# A nanobody against sporulation protein YqfC

The starting design is a 123-residue nanobody that sits across two strands of its target, sporulation protein YqfC from Bacillota.

Target sequence: MLSIDKNQVMIEHYRELTLVSETRIQVTMKSYRITIDGEQLHVLALGKDEILLEGSVQNLAFAYEK

Starting nanobody: DVQLVESGGGLVQPGGSLRLSCVASGFTFSRSLMGWVRQAPGKGLEWVSYIVRLGSTKYADSVEGRFAISRDNAKNTLYLQMNRLKPEDTAVYYCAKEYVPPSYPDDAYNAIAGQGTQVTVSS

Backbone model:
């Protein structure tokens, strides 16, 4: 599940954090990948099952595996 | 420009300990995911560990339980405490900005900026 509120993004049930930069973050889920584009993106916290991000989100892309 | 200056390496016997330091400048260190990568002789860069802004950490399987990454945001400094060192830990260690595994080849080279610090574990 992905939740966005102002300058924070919560991603639950993630598998792997695969890219981190101030303009792009990529996260692999069980059957798809999330790409987050924006400005001043940072990983605030990383738990066993969840990622908390901060920053200004400009675009979200979802790529599903077949 | 991003600057990363590693220190604290040296020669140590198997089972010994070392603490590496990395002083950072040219970016907002306190907000960045920071980590360590290493390069053993004749090999490519291997991811070791990262730490996120609020202190969550991840480790490569080969070092989990032996190494501890930490940061001091007031000093713009990243640390790696290495315990129970093995000959296989012999490498040049580099501080890395915003590098996470698994990355494509050469992604780790884009994350480093320093000369690294040599760690040699030998009897």
């Amino acid at each position: 599940m992905l939740s966005i509120d102002k300058n924070q993004v919560m991603i639950e049930h993630y598998r792997e954090l695969t890219l981190v930069s101030e303009t792009r973050i990529q996260v692999t889920m069980k059957s798809y990948r999330i790409t987050i584009d924006g400005e001043q993106l940072h990983v605030l916290a990383l738990g066993k099952d969840e990622i908390l991000l901060e920053g200004s989100v400009q675009n979200l892309a979802f790529a599903y595996e077949k | 420009d991003v600057q990363l200056v590693e220190s604290g390496g040296g020669l140590v016997q198997p089972g010994g300990s070392l603490r590496l330091s990395c002083v950072a400048s040219g970016f907002t260190f306190s907000r960045s995911l920071m980590g360590w990568v290493r390069q053993a002789p004749g090999k490519g860069l291997e991811w070791v560990s990262y730490i996120v802004r609020l202190g969550s950490t991840k480790y490569a399987d080969s070092v989990e339980g032996r190494f501890a990454i930490s940061r001091d945001n007031a000093k713009n400094t990243l640390y790696l405490q290495m315990n129970r060192l093995k000959p296989e830990d012999t490498a040049v260690y580099y501080c890395a900005k915003e590098y996470v595994p698994p990355s494509y080849p050469d992604d780790a080279y884009n994350a480093i900026a320093g000369q690294g610090t040599q760690v040699t574990v030998s009897s």

Numbering is sequential along each chain and follows no antibody scheme. Binder R53 and L54 pair backbone to backbone with target V43 and L44, while binder Y50, S56 and K58 gather around target L46. On the other strand, binder V100 lies against target L17 through V20. All structures and outcomes here come from computational predictions of the interface, without experimental measurement.

## S56→T

The S56→T replacement is predicted to be damaging. Serine touches target L46 and hydrogen-bonds to its backbone, whereas the threonine variant cannot be placed reliably. Threonine keeps the hydroxyl, so its extra methyl may be hard to accommodate.

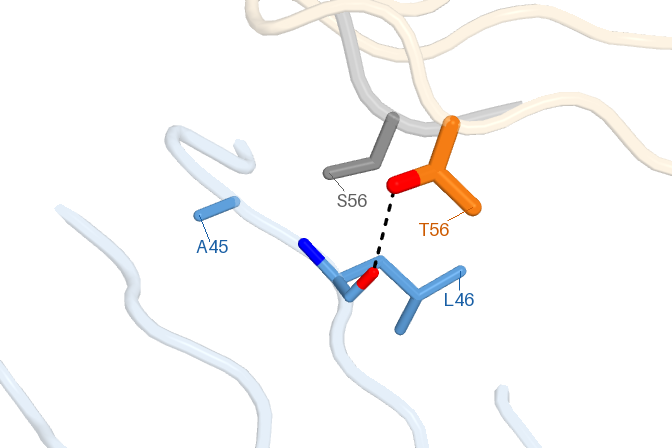
S56→T beside target A45 and L46, with the old side chain gray, the new one orange and target residues blue. Throughout, dashed lines are the polar contacts of just the one model drawn; the text goes by what most predictions agree on, which may be fewer bonds.

## R53→V

With R53→V, the nanobody is predicted to bind more tightly, and this variant becomes the incumbent, the best design so far. Valine gives up the salt bridge to target E54 but keeps the backbone bond to V43 and now nestles against V43 as well as L44. A nonpolar, strand-favoring residue plausibly suits this pairing.

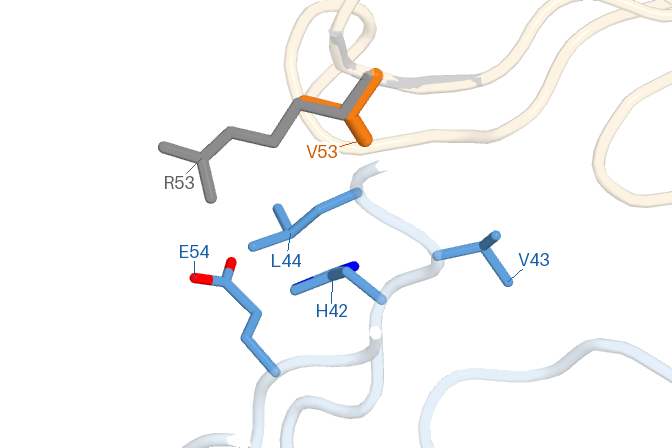
R53→V with target H42, V43, L44 and E54.

## L33→W, V52→I, V100→L, S103→H

Combining L33→W, V52→I, V100→L and S103→H is predicted to be very damaging. In the incumbent, L33 and V100 meet target V20, V52 covers target V43, A45 and L46, and S103 grazes target E16. The variant has no dependable pose, perhaps because larger side chains overfill the interface.

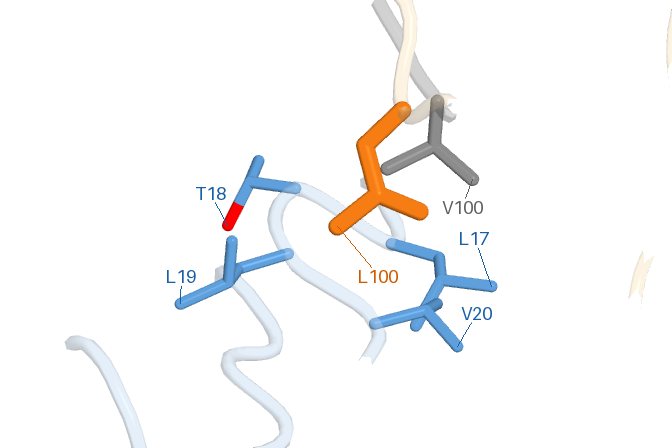
V100→L, overlaid on the earlier pose, with target L17 through V20.

## V52→I, V53→Y, S56→Y, P102→S

The variant carrying V52→I, V53→Y, S56→Y and P102→S is predicted to bind much more weakly. Binder I52 keeps valine's partners, and S102 meets target T18 more fully than proline does. Both tyrosines touch the target, but the hydrogen bonds to its backbone at V43 and L46 disappear, a possible cause of the decline.

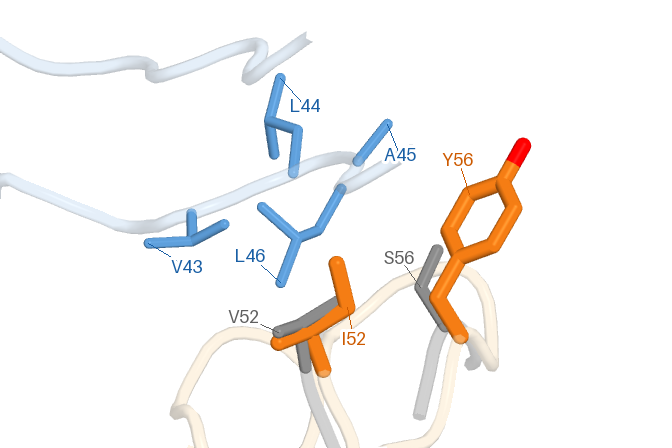
V52→I and S56→Y with target V43 through L46.

## A108→G

A108→G is predicted to be tolerated, leaving binding about the same. Neither residue makes a lasting contact with the target, and the replacement is not carried forward.

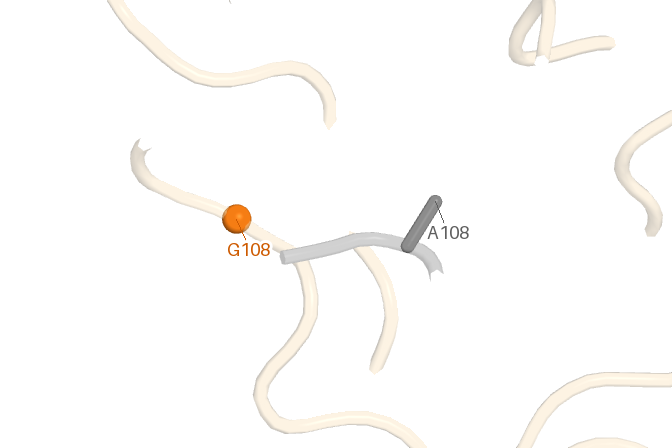
A108→G, with the old binder overlaid on the new pose and no target residue near enough to draw.

## Y109→H

Predicted binding is essentially unchanged by Y109→H, so the incumbent stays. Neither ring engages the target consistently, which probably explains the tolerance.

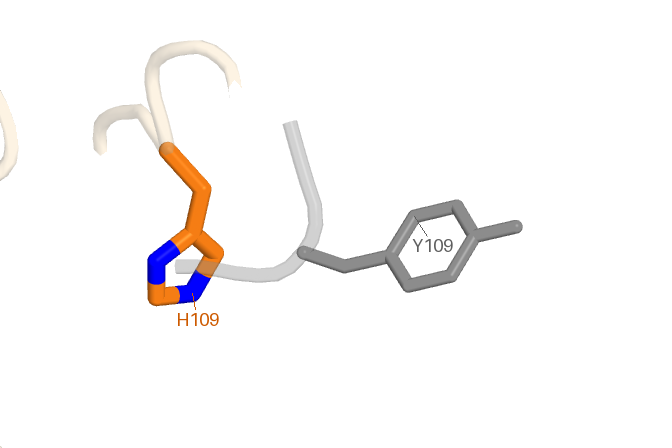
Y109→H, with the old binder overlaid on the new pose and no target residue within drawing range.

## V100→S

V100→S is predicted to be severely damaging. Valine rests along target L17, T18, L19 and V20, and with serine no convincing complex forms. A small polar side chain probably covers this mostly hydrophobic stretch poorly.

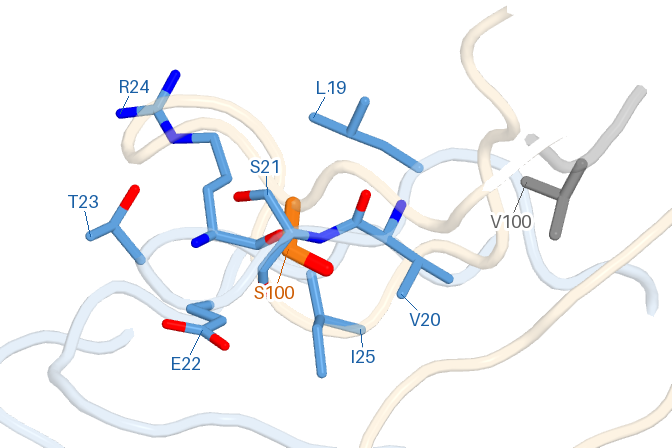
V100→S, overlaid on the earlier pose, with target L19 through I25.

## V100→Y

The V100→Y variant is predicted to bind far more weakly. Valine's fit against target L17 through V20 gives way to an uncertain pose. Taken with serine, this suggests a site that needs a side chain both compact and nonpolar.

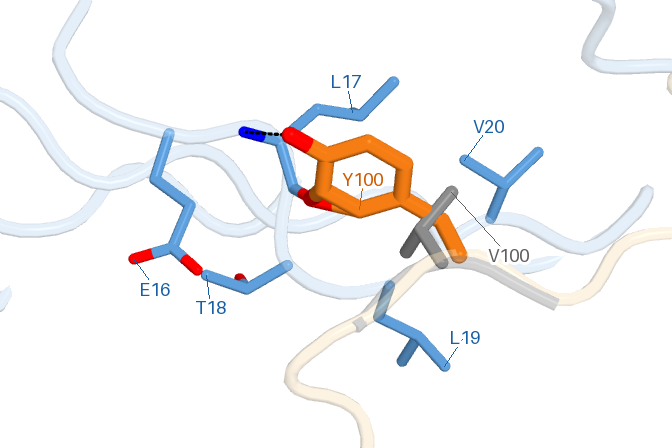
V100→Y with target E16 through V20.

## Y50→L, L54→I, S56→D, E98→Q

Together, Y50→L, L54→I, S56→D and E98→Q are predicted to be highly damaging. Glutamine removes a negative charge near target E22, but the other replacements alter residues that hold target L44 and L46. The variant cannot be positioned with confidence, and the individual effects remain unresolved.

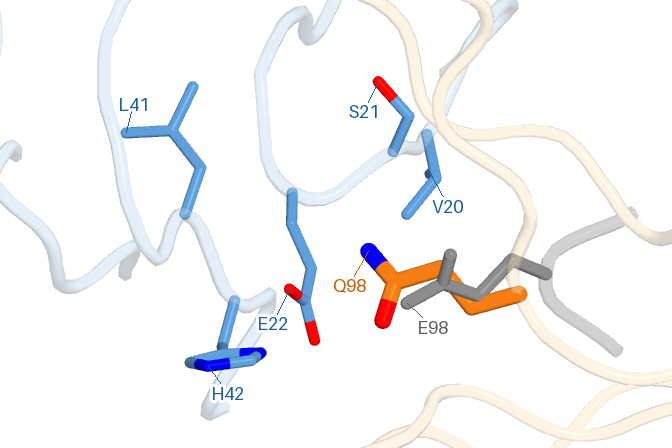
E98→Q, overlaid on the earlier pose, with target V20, S21, E22, L41 and H42.

## K58→L

K58→L yields a nanobody predicted to bind much more weakly. Lysine lies against target L46 and hydrogen-bonds to target Y14, while leucine leaves the pose in doubt. The shorter side chain cannot form that bond, which may explain the loss.

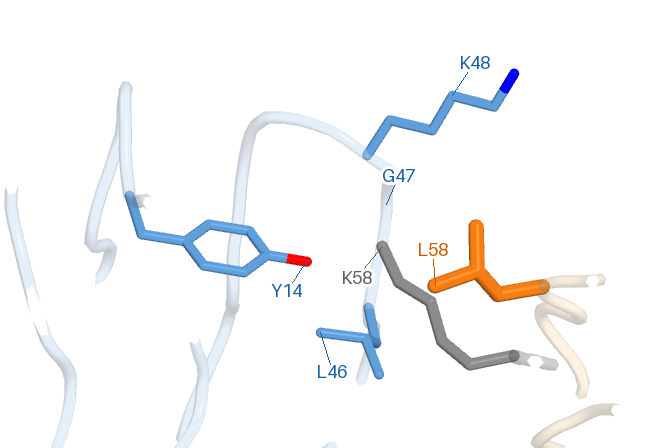
K58→L with target Y14, L46, G47 and K48.

## Y50→N

The Y50→N replacement is predicted to be strongly damaging. Tyrosine leans on target L46, and no reliable arrangement emerges with asparagine. A small polar amide is probably a poor substitute for a broad ring beside leucine.

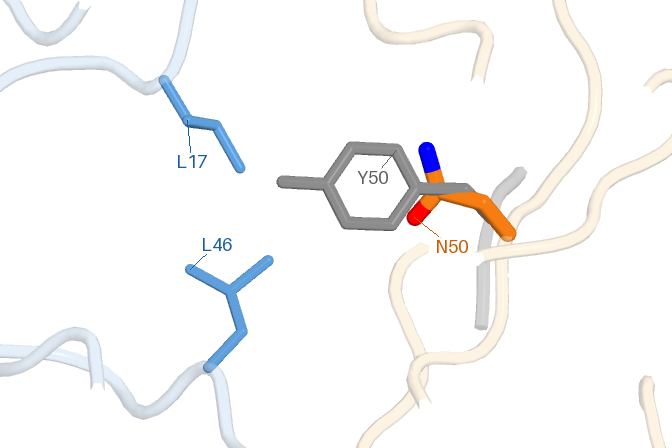
Y50→N with target L17 and L46.

## V52→M, L54→E, P101→F, S103→Y

With V52→M, L54→E, P101→F and S103→Y, binding is predicted to be far weaker. The incumbent's V52 and L54 cover target V43 through L46, while its P101 and S103 only brush target E16. The variant has no trustworthy pose. Charge beside target L44 or the added bulk could be responsible.

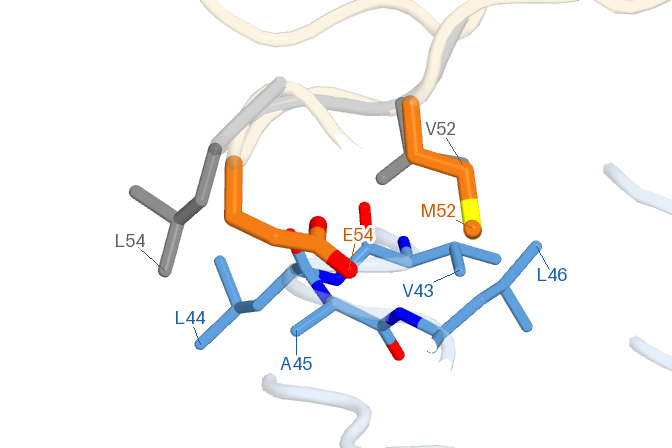
V52→M and L54→E, overlaid on the earlier pose, with target V43 through L46.

## S32→Y, V53→K, S56→T, V100→I

The set S32→Y, V53→K, S56→T and V100→I is predicted to be very damaging. Binder S32 has no regular partner, but V53, S56 and V100 grip the two target strands, and the new contacts cannot be established. S56→T is unfavorable alone and may contribute here.

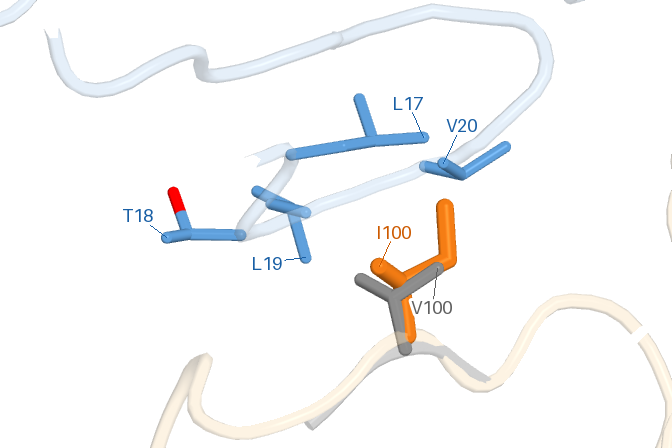
V100→I, overlaid on the earlier pose, with target L17 through V20.

## S56→R

The S56→R variant is predicted to bind much more weakly. Serine's hydrogen bond to the backbone of target L46 gives way to an ill-defined complex. Arginine may be too long for such a close approach.

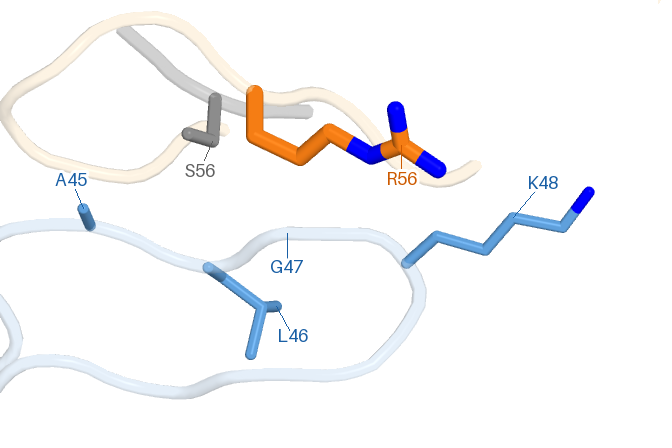
S56→R with target A45 through K48.

## F29→I, S32→Y, S103→K, Y109→H

Together, F29→I, S32→Y, S103→K and Y109→H are predicted to be highly advantageous, and all four pass into the new incumbent. Binder Y32 reaches target E22 and H42, where serine has no steady partner. Binder K103 turns a glancing contact with target E16 into a salt bridge and also lies along T18. Positions 29 and 109 still lack persistent contacts.

Elsewhere, binder L33, E98 and Y104 gain contacts with target V43, S21 and R33, respectively. Binder E98 no longer sits close to the like-charged target E22, and binder R31 stops resting against target H42 but keeps its hydrogen bond. Y32 and K103 are plausible contributors, although neither replacement is tested alone.

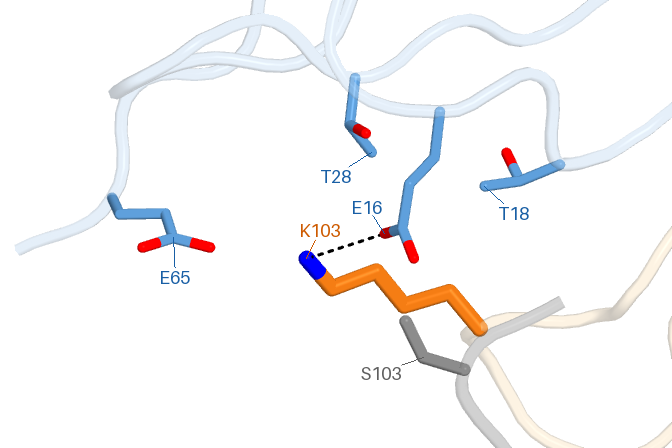
S103→K with target E16, T18, T28 and E65.

## V53→I, V100→Q, P101→S, Y104→M

Applying V53→I, V100→Q, P101→S and Y104→M to the new incumbent is predicted to be severely damaging. Binder I53 adds a contact with target H42, S101 pairs with the backbone of target T18, and position 104 trades target R33 for T18. However, the pose shifts. Q100 retains only target L19 from valine's patch, K103 loses target E16 and T18, and R31 loses its bond to target H42. The new contacts apparently cannot compensate.

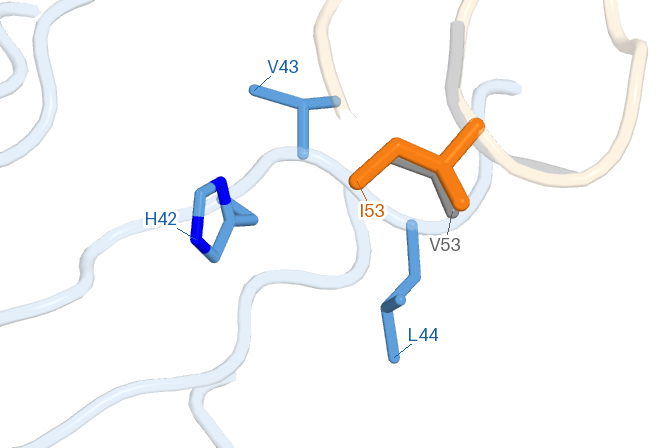
V53→I with target H42, V43 and L44.

## V53→K, S56→G, K103→P, Y104→D

A variant with V53→K, S56→G, K103→P and Y104→D is predicted to bind more weakly. Binder K53 keeps the backbone pairing but exchanges nonpolar contact with target V43 for a salt bridge to E54. G56 loses the hydrogen bond to target L46, P103 keeps target T18 without the E16 bridge, and D104 lets go of target R33. Binder L33 and E98 also lose target V43 and S21, so the decline may have several sources.

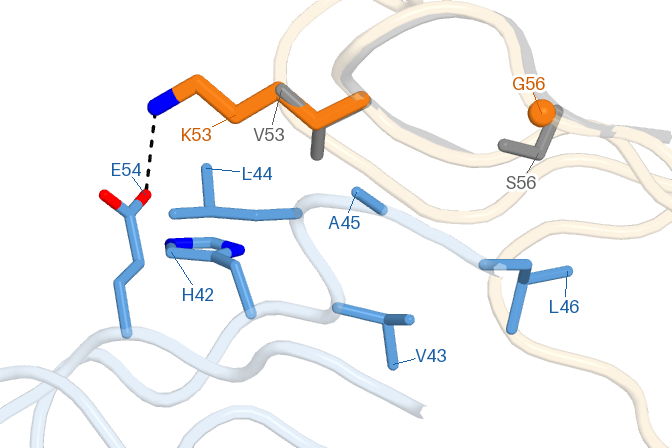
V53→K and S56→G with target H42 through L46 and E54.

## L33→H

L33→H is predicted to be strongly damaging. Leucine sits against target V43, whereas the histidine variant finds no clear placement. A polar ring probably suits this hydrophobic spot poorly.

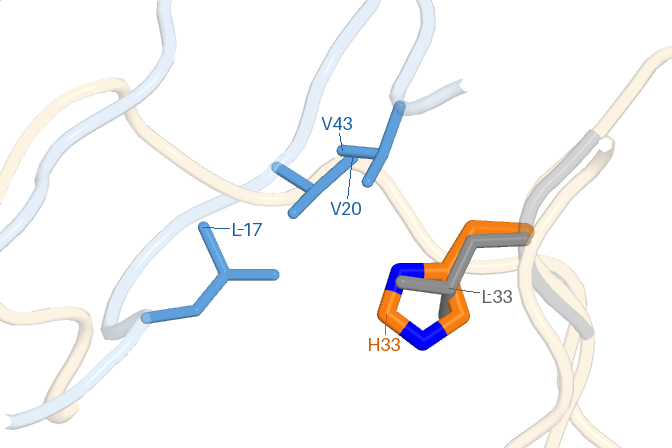
L33→H, overlaid on the earlier pose, with target L17, V20 and V43.

## V53→K, S56→G, K103→D, Y104→D

With V53→K, S56→G, K103→D and Y104→D, the nanobody is predicted to bind far more weakly. Binder K53 again bridges to target E54 and G56 only skims L46. Neither aspartate holds the target, although binder Y50 gains target L17. This variant differs from the earlier proline version only at position 103, so its larger loss points to D103, which gives up target T18 and may be repelled by E16.

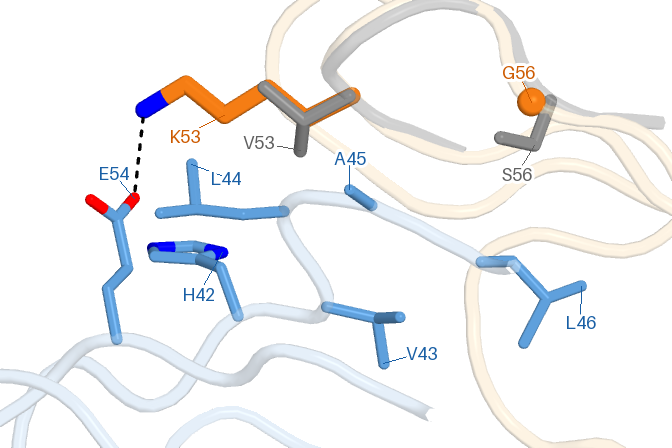
V53→K and S56→G beside target H42 through L46 and E54.

## The final design and what YqfC favors

The best design carries F29→I, S32→Y, R53→V, S103→K and Y109→H. It has a confidently modelled interface and is predicted to bind much more tightly than the start.

Final nanobody: DVQLVESGGGLVQPGGSLRLSCVASGFTISRYLMGWVRQAPGKGLEWVSYIVVLGSTKYADSVEGRFAISRDNAKNTLYLQMNRLKPEDTAVYYCAKEYVPPKYPDDAHNAIAGQGTQVTVSS

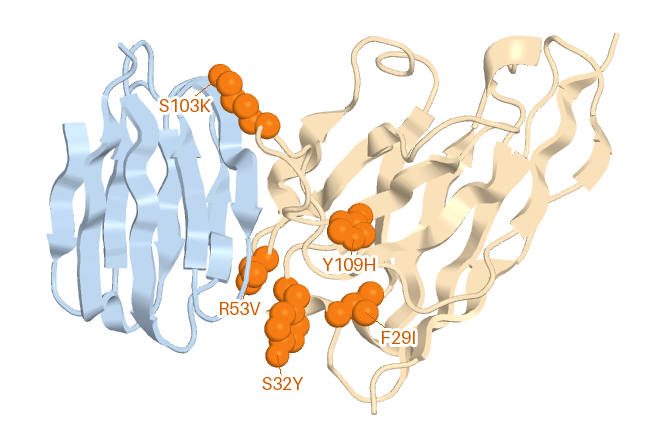
The final complex, with the target pale blue, the binder pale orange and side chains that differ from the start as orange spheres.

The predictions favor a binder that pairs its backbone with target V43 and L44 and covers that strand with nonpolar side chains, here L33, V52, V53 and L54. At position 53, valine is preferred to arginine despite the lost salt bridge. Around target L46, they favor aromatic Y50 and small, hydrogen-bonding S56. Binder K58 is also preferred to leucine, though it is not among the final contacts.

On the other strand, compact V100 suits target L17 through V20. The favored rim, supported as a combination, places binder Y32 against target E22 and H42, positive K103 by target E16, and Y104 against target R33. The predictions argue against enlarging binder S56, putting small polar residues at 50 or 100, and introducing tyrosine at 100, histidine at 33 or aspartate at 103.